# A nanobody against a bacterial Trp-rich protein

A phenylalanine, set beside a proline in a loop, marks the site considered here on a bacterial Trp-rich protein of the TIGR02450 family. The binder is a nanobody of 117 residues. All structures and binding effects described here are computed, not measured.

Target sequence: MSTKVTDYLAEKIVWRKTADPKHPYMAEVEGEKCVIRLNDFPDEHLYTLIVNEVEIADFDDWSAQWSRP

Starting nanobody: QLQLVESGGGLVQAGGSLRLSCTASGSIGAMGWFRQGPGKEREFVAVITWKEGTTYYVDSVKGRFTISRDNAKNTLYLQMNSLKSEDTAVYYCAARGIGRSPETKYWGKGTRVTVSS

Backbone model:
């Protein structure tokens, strides 16, 4: 079992806005493609973090460690 | 438990304006407005992320409605301008909280907006 578990919500990530309204933000973190999907609030959490096409986490507000220039 | 209390609904002539408010009693991740017109399903109007302030709107209200929040007062607003008869609905505040109960979502009791011609 891997001993390293990346907590992307704790990582300093600089997000880039995309042209896709369903996936409005993306970033590359240590070679991994990170994408934010916009979901159907409030039945779903507002966002899902997707890393290398795998859903990692659901959340409703941005991490304090993240920025969007 | 997060409680939501809406206010500001009323009767207004077409072309007029109203501002809705919703005060929350807890920690918020995101808040939004929904509405249900006569004989219609409840529909999304707008949402804002609480700390970062990112907004999303349904196309039919873009340019006319502005969602905003006052973090210090724990209050969500919806400024509705250029109102049309099709905006007549019960408006609901919705929220998802932060922390202990990630599956919990909250709805207000609603405030009625009637737009007369």
């Amino acid at each position: 079992m891997s001993t390293k578990v990346t907590d992307y919500l704790a990582e300093k990530i600089v997000w880039r806005k995309t042209a896709d309204p369903k996936h409005p933000y993306m970033a590359e973190v240590e070679g991994e493609k990170c994408v934010i999907r916009l979901n159907d609030f409030p039945d779903e959490h507002l966002y899902t973090l997707i890393v290398n096409e795998v859903e990692i986490a659901d959340f409703d507000d941005w991490s304090a460690q993240w920025s969007r220039p | 438990q997060l409680q939501l209390v809406e206010s500001g609904g009323g009767l207004v002539q077409a072309g007029g304006s109203l501002r809705l408010s919703c005060t929350a009693s807890g920690s918020i991740g995101a808040m939004g407005w929904f509405r249900q017109g006569p004989g219609k399903e409840r529909e999304f109007v707008a949402v804002i992320t609480w700390k970062e302030g990112t907004t999303y709107y349904v196309d039919s209200v873009k340019g006319r409605f502005t969602i905003s929040r006052d973090n210090a007062k724990n209050t969500l607003y919806l400024q509705m301008n250029s109102l049309k008869s099709e905006d007549t609905a019960v408006y609901y505040c919705a929220a998802r909280g932060i922390g202990r109960s990630p599956e919990t979502k909250y709805w207000g009791k609603g405030t009625r907006v009637t737009v007369s011609s």

Residues are numbered sequentially along each chain, not by an antibody scheme. In the starting model, binder A30, F34, V47 and R96 gather around target F41, while binder F34, A94, R96, K105 and W107 meet target P42. Binder residues from 49 to 56 reach target L38, Y47, D61, W62 and R68. Each step makes one mutation in the template, meaning the best nanobody so far.

Step 1. For A to Y at position 30, the predicted change in binding is a large decrease. A30 rests against target F41, whereas the tyrosine variant cannot be placed reliably on the target. A space that suits a methyl group is probably too tight for an aromatic ring. The template keeps A30.

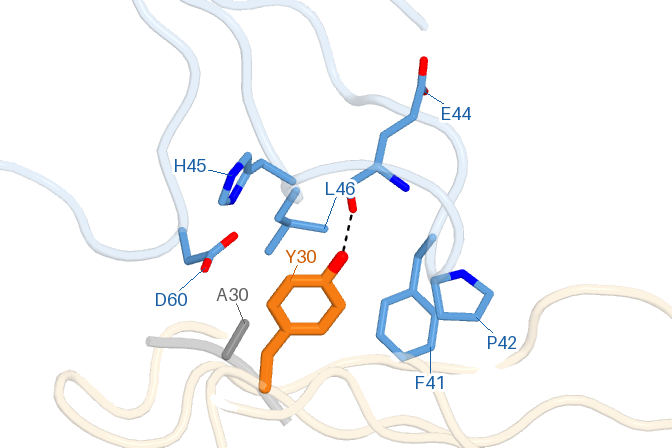
A to Y at position 30 near target F41, P42, H45 and D60, with the old side chain gray, the new one orange and target residues blue. Dashes in these pictures mark polar contacts in a single prediction; the text goes by what most predictions agree on, which may be fewer bonds.

Step 2. When V to M at position 47 is applied, binding is expected to weaken. Binder V47 lies against target F41 and L46, and with methionine the binding arrangement becomes uncertain. Both side chains are hydrophobic, so valine's compact, branched shape may be what matters. V47 stays.

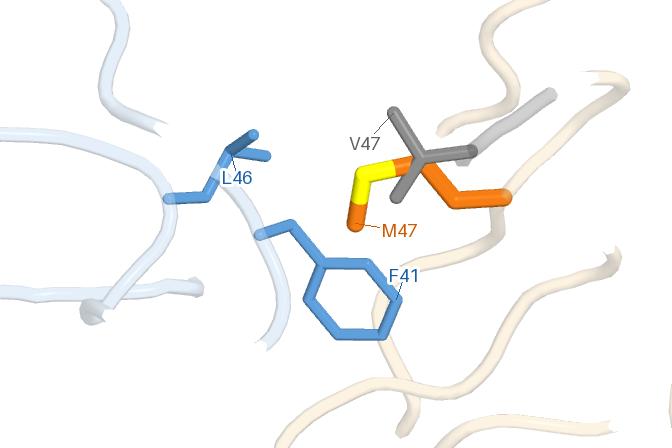
V to M at position 47, with target F41 and L46.

Step 3. If G to L at position 32 goes ahead, the template is predicted to remain the better binder. G32 only grazes target F41, and the leucine variant yields no dependable model of the complex. Glycine may leave room that the target's ring needs, and it is retained.

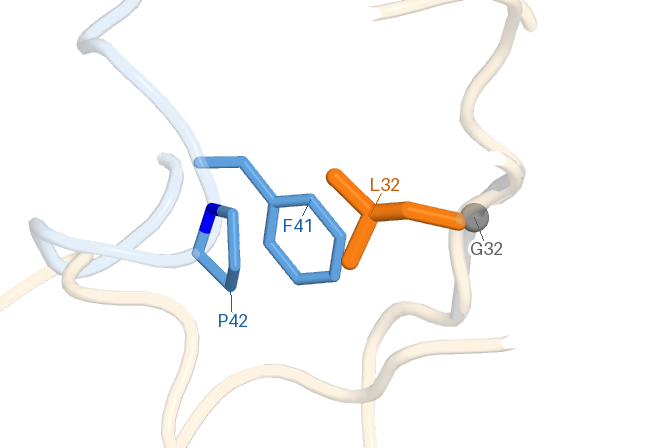
G to L at position 32, overlaid on the template's pose beside target F41 and P42.

Step 4. Y to V at position 56 registers as a predicted affinity gain. Y56 contacts target L38 and Y47 and hydrogen-bonds to the latter. Valine keeps only L38, and binder T49 also parts from target Y47. These losses do not explain the gain, although a β-branched residue may suit the local backbone. V56 enters the template.

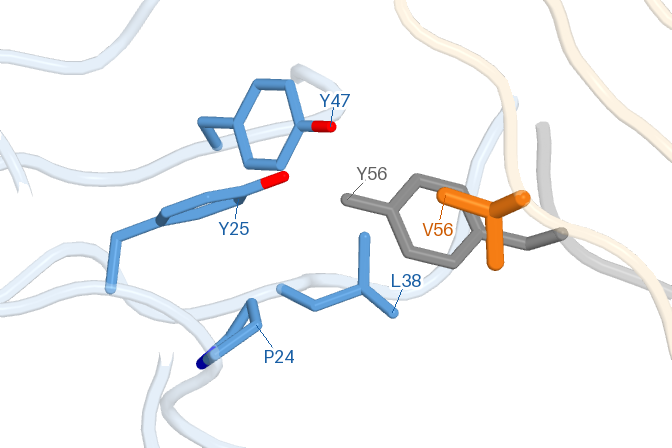
Y to V at position 56, with target P24, Y25, L38 and Y47.

Step 5. Against the target, the variant with R to H at position 96 is predicted to perform worse than the template. R96 spans target F41, P42, E44, H45 and D60, with hydrogen bonds to H45 and the P42 backbone and a salt bridge to D60. Histidine retains much of this and bonds to the target's E44 backbone, while binder A30 and T49 pick up target D60. However, the H45 hydrogen bond goes, and the salt bridge becomes a hydrogen bond. Arginine's reach and charge seem important, and R96 stays.

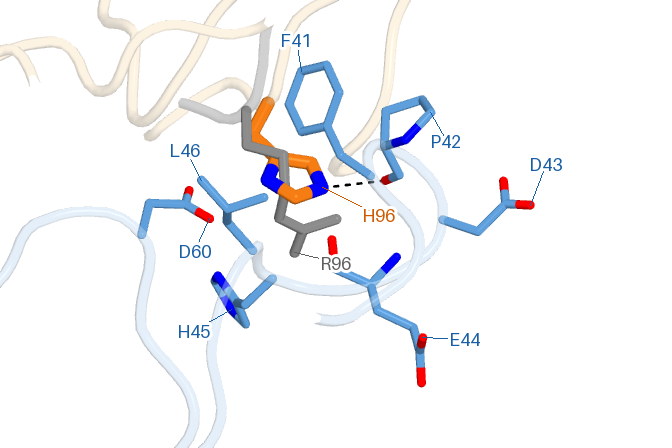
R to H at position 96, with target F41 through L46 and D60.

Step 6. For G to M at position 32, the computed effect on binding is a steep fall. Glycine's light touch on target F41 gives way to a complex with no trustworthy geometry. Even a flexible side chain appears hard to accommodate, and the template is unchanged.

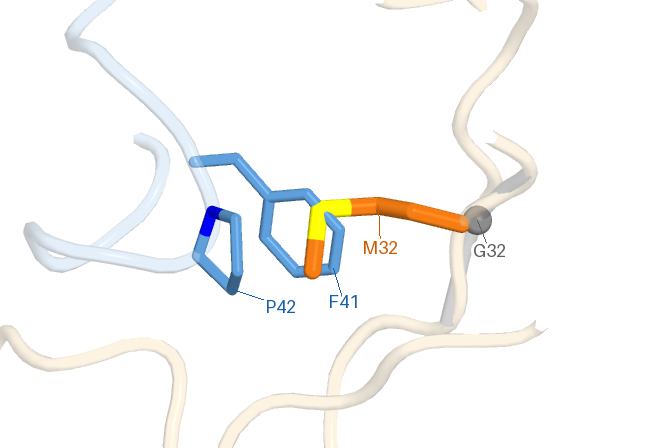
G to M at position 32, overlaid on the template's pose beside target F41 and P42.

Step 7. With E to G at position 52, the hold on the target is expected to loosen. In the current template, E52 lies against target D61 and W62 and makes a backbone hydrogen bond to D61. Glycine scarcely reaches D61, and binder R96 loses its packing and salt bridge with target D60. New contacts from binder T49, K51 and G53 apparently fail to compensate, so the mutation is dropped.

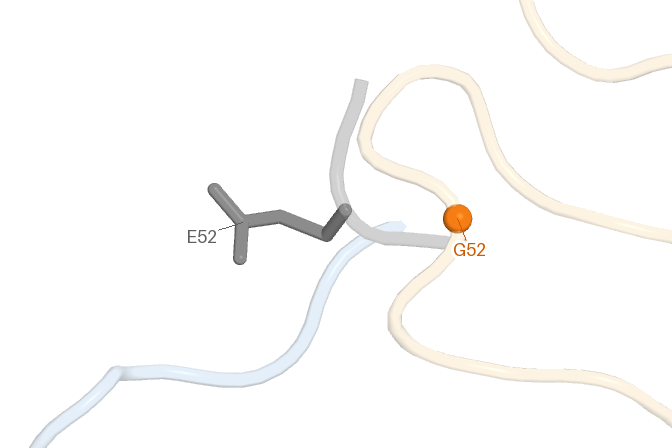
E to G at position 52, with the earlier binder overlaid on the new pose and no target residue near enough to draw.

Step 8. If E to T at position 52 is made, the template is predicted to be outperformed. Threonine preserves the backbone bond and the packing on target D61 and W62, and adds a hydrogen bond to D61. A neutral hydroxyl plausibly suits this aspartate better than another negative charge does. T52 is carried forward with V56.

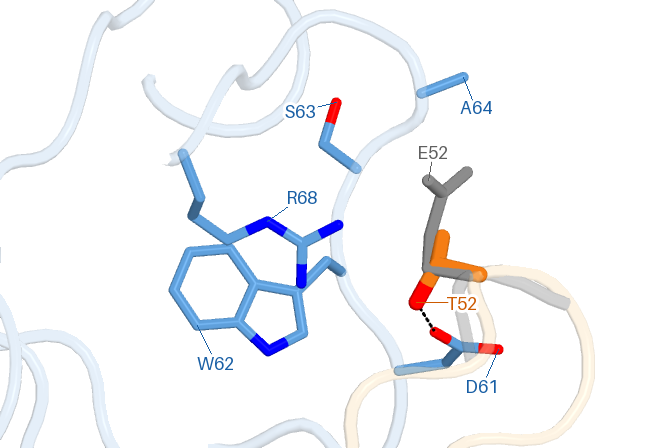
E to T at position 52, with target D61, W62, S63, A64 and R68.

Step 9. A to Y at position 30, repeated on the updated template, registers as a large predicted affinity loss. Alanine's contact with target F41 is again replaced by an uncertain arrangement. The mutations at 52 and 56 seem to make no extra room here, and A30 remains.

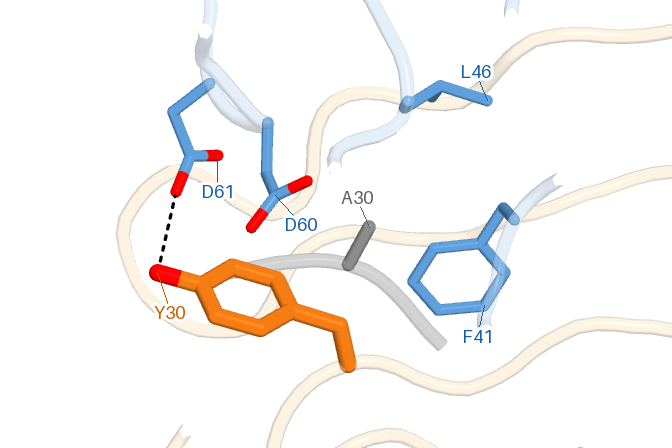
A to Y at position 30, with target F41, L46, D60 and D61.

Step 10. The variant with G to V at position 32 is modelled as binding far worse than the template. Valine presses on target F41 where glycine only brushes it, and binder A30, K51 and E103 gain contacts. Yet binder T49 and T52 lose their packing on target D61, and binder W50 loses its backbone bond to it. Added bulk may shift the nanobody at the expense of the neighbouring patch. G32 is kept.

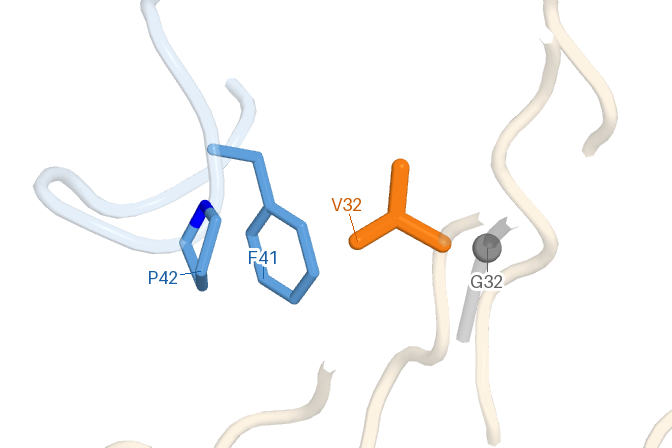
G to V at position 32, with target F41 and P42.

Step 11. For T to L at position 54, the predicted change in binding is an increase. Threonine hydrogen-bonds to target R68, while leucine settles against both R68 and target W62. Covering an indole ring and the hydrocarbon stem of an arginine is probably worth more than a polar bond that water can also supply. L54 joins the template.

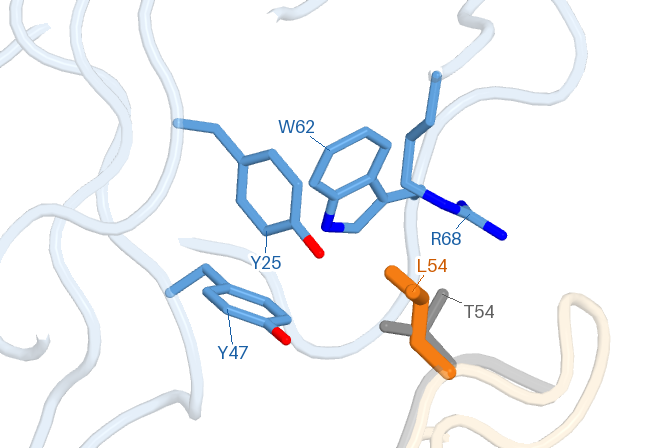
T to L at position 54, with target Y25, Y47, W62 and R68.

Step 12. When L to S at position 54 is applied, binding is expected to weaken. Serine restores a hydrogen bond to target R68 but gives up the packing on target W62 and R68. Both hydroxyl residues thus trail leucine, which suggests a preference for nonpolar contact. L54 stays.

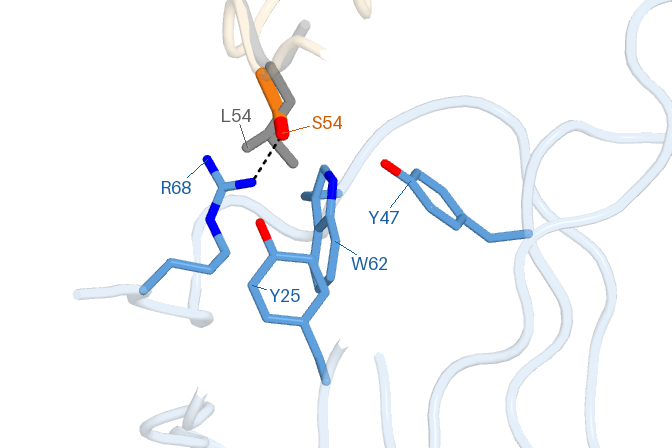
L to S at position 54, with target Y25, Y47, W62 and R68.

Step 13. If G to R at position 32 goes ahead, the template is predicted to be much the better binder. Glycine sits at the edge of target F41, but the arginine variant finds no convincing placement. Crowding is again the likely cause, perhaps worsened by burying a charge. The template stands.

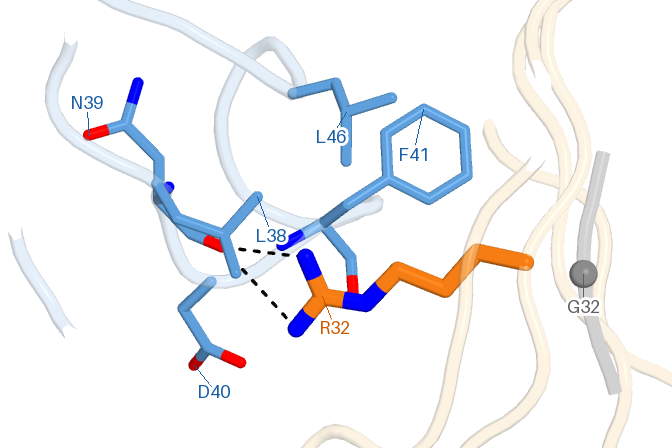
G to R at position 32, with target L38, N39, D40, F41 and L46.

Step 14. V to Y at position 56, a return to the starting residue, registers as a predicted affinity loss. Tyrosine keeps target L38 and regains its packing and hydrogen bond with target Y47, which binder T49 also meets again. The result agrees with step 4, and again the contacts do not account for it. V56 is retained.

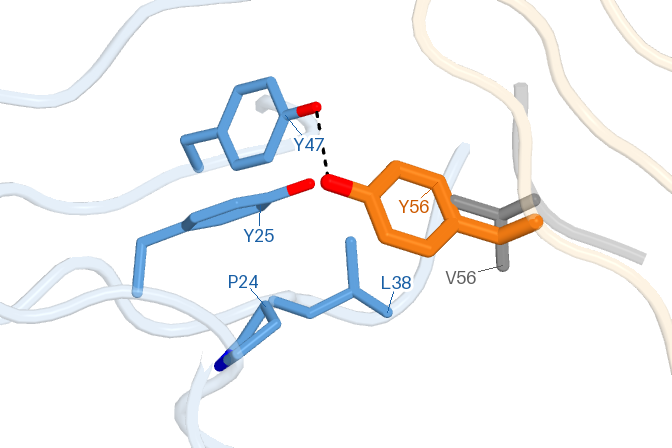
V to Y at position 56, with target P24, Y25, L38 and Y47.

Step 15. Against the target, the variant with K to R at position 105 is predicted to perform about on par with the template. Both residues lie on target P42 and form a salt bridge with target D43. Arginine's additional packing on D43 brings no evident benefit, so either cation seems adequate. K105 stays.

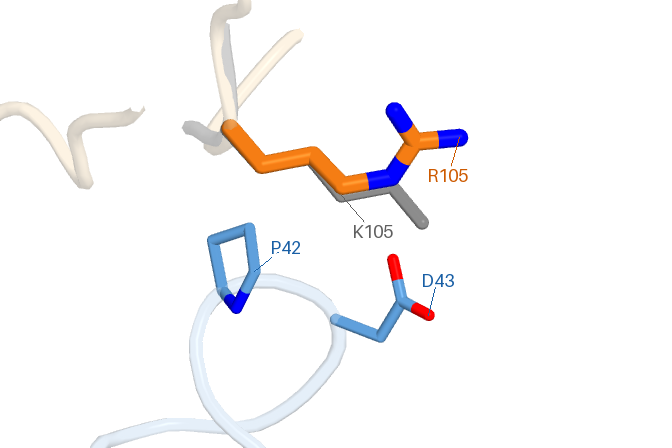
K to R at position 105, with target P42 and D43.

Step 16. For G to R at position 97, the computed change in binding is essentially none. Both glycine and arginine make only marginal contact with target D60, and no salt bridge appears. The new side chain presumably points away from the interface. The template keeps G97.

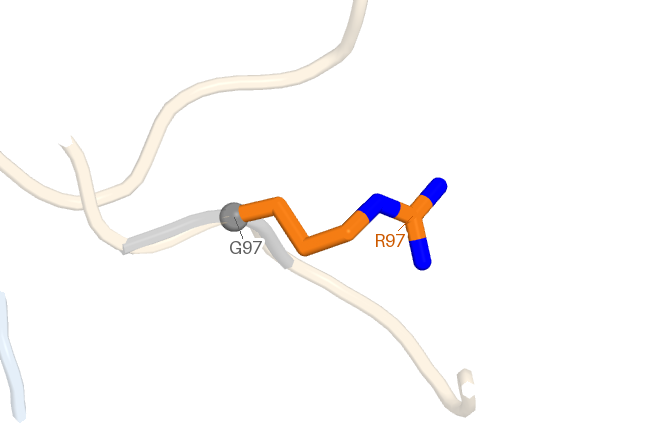
G to R at position 97, with no target residue near enough to draw.

Step 17. With W to S at position 50, binding is expected to weaken sharply. W50 makes a backbone hydrogen bond to target D61, and serine also bonds to D61. Elsewhere, binder T52 loses its packing on target D61 and W62, and binder V56 leaves target L38, although binder A30, K51 and K105 gain contacts. The tryptophan may brace its own loop so that its neighbours meet the target. W50 is kept.

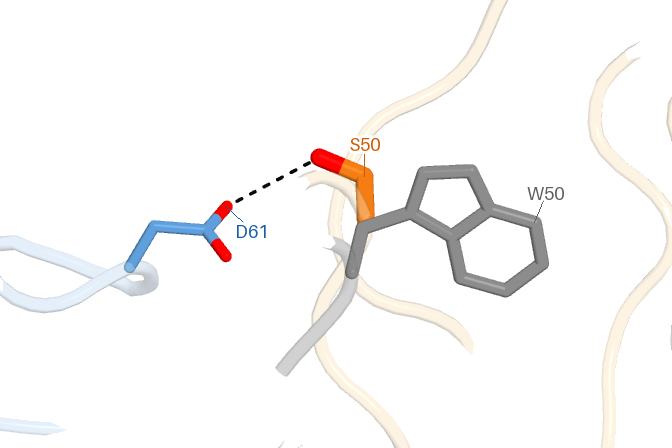
W to S at position 50, with target D61.

The best design overall combines E to T at position 52, T to L at position 54 and Y to V at position 56. It is predicted to bind far better than the starting nanobody, and its interface is modelled with moderate confidence.

Final nanobody: QLQLVESGGGLVQAGGSLRLSCTASGSIGAMGWFRQGPGKEREFVAVITWKTGLTVYVDSVKGRFTISRDNAKNTLYLQMNSLKSEDTAVYYCAARGIGRSPETKYWGKGTRVTVSS

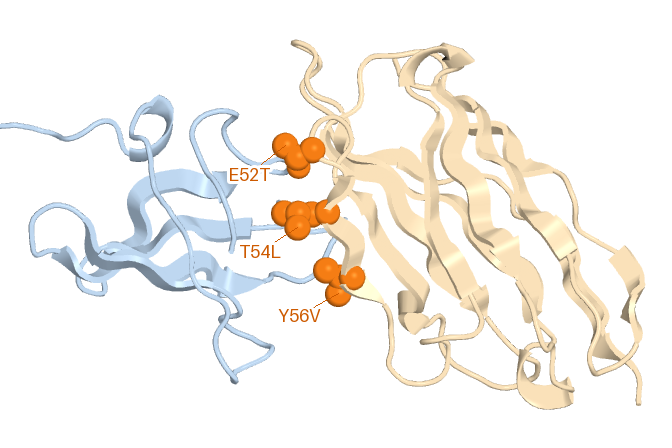
The final complex, with the target pale blue, the binder pale orange and the side chains that differ from the start as orange spheres.

Around target F41, the predictions favor small or compact binder residues: alanine at 30, glycine at 32 and valine at 47. Binder F34, A94 and W107 pack against target P42, though they are never varied. For the target's acidic residues, the predictions favor arginine at binder position 96 to reach D60, either lysine or arginine at 105 to pair with D43, and threonine at 52 to hydrogen-bond with D61. They also favor leucine at 54 against target W62 and R68, valine at 56 against target L38, and tryptophan at 50, probably as a structural support.

The mutations to avoid, by the same predictions, are those that add bulk beside target F41, shorten the side chain at binder position 96, put serine at 50 or glycine at 52, or trade the aliphatic residues at 54 and 56 for hydroxyl-bearing ones.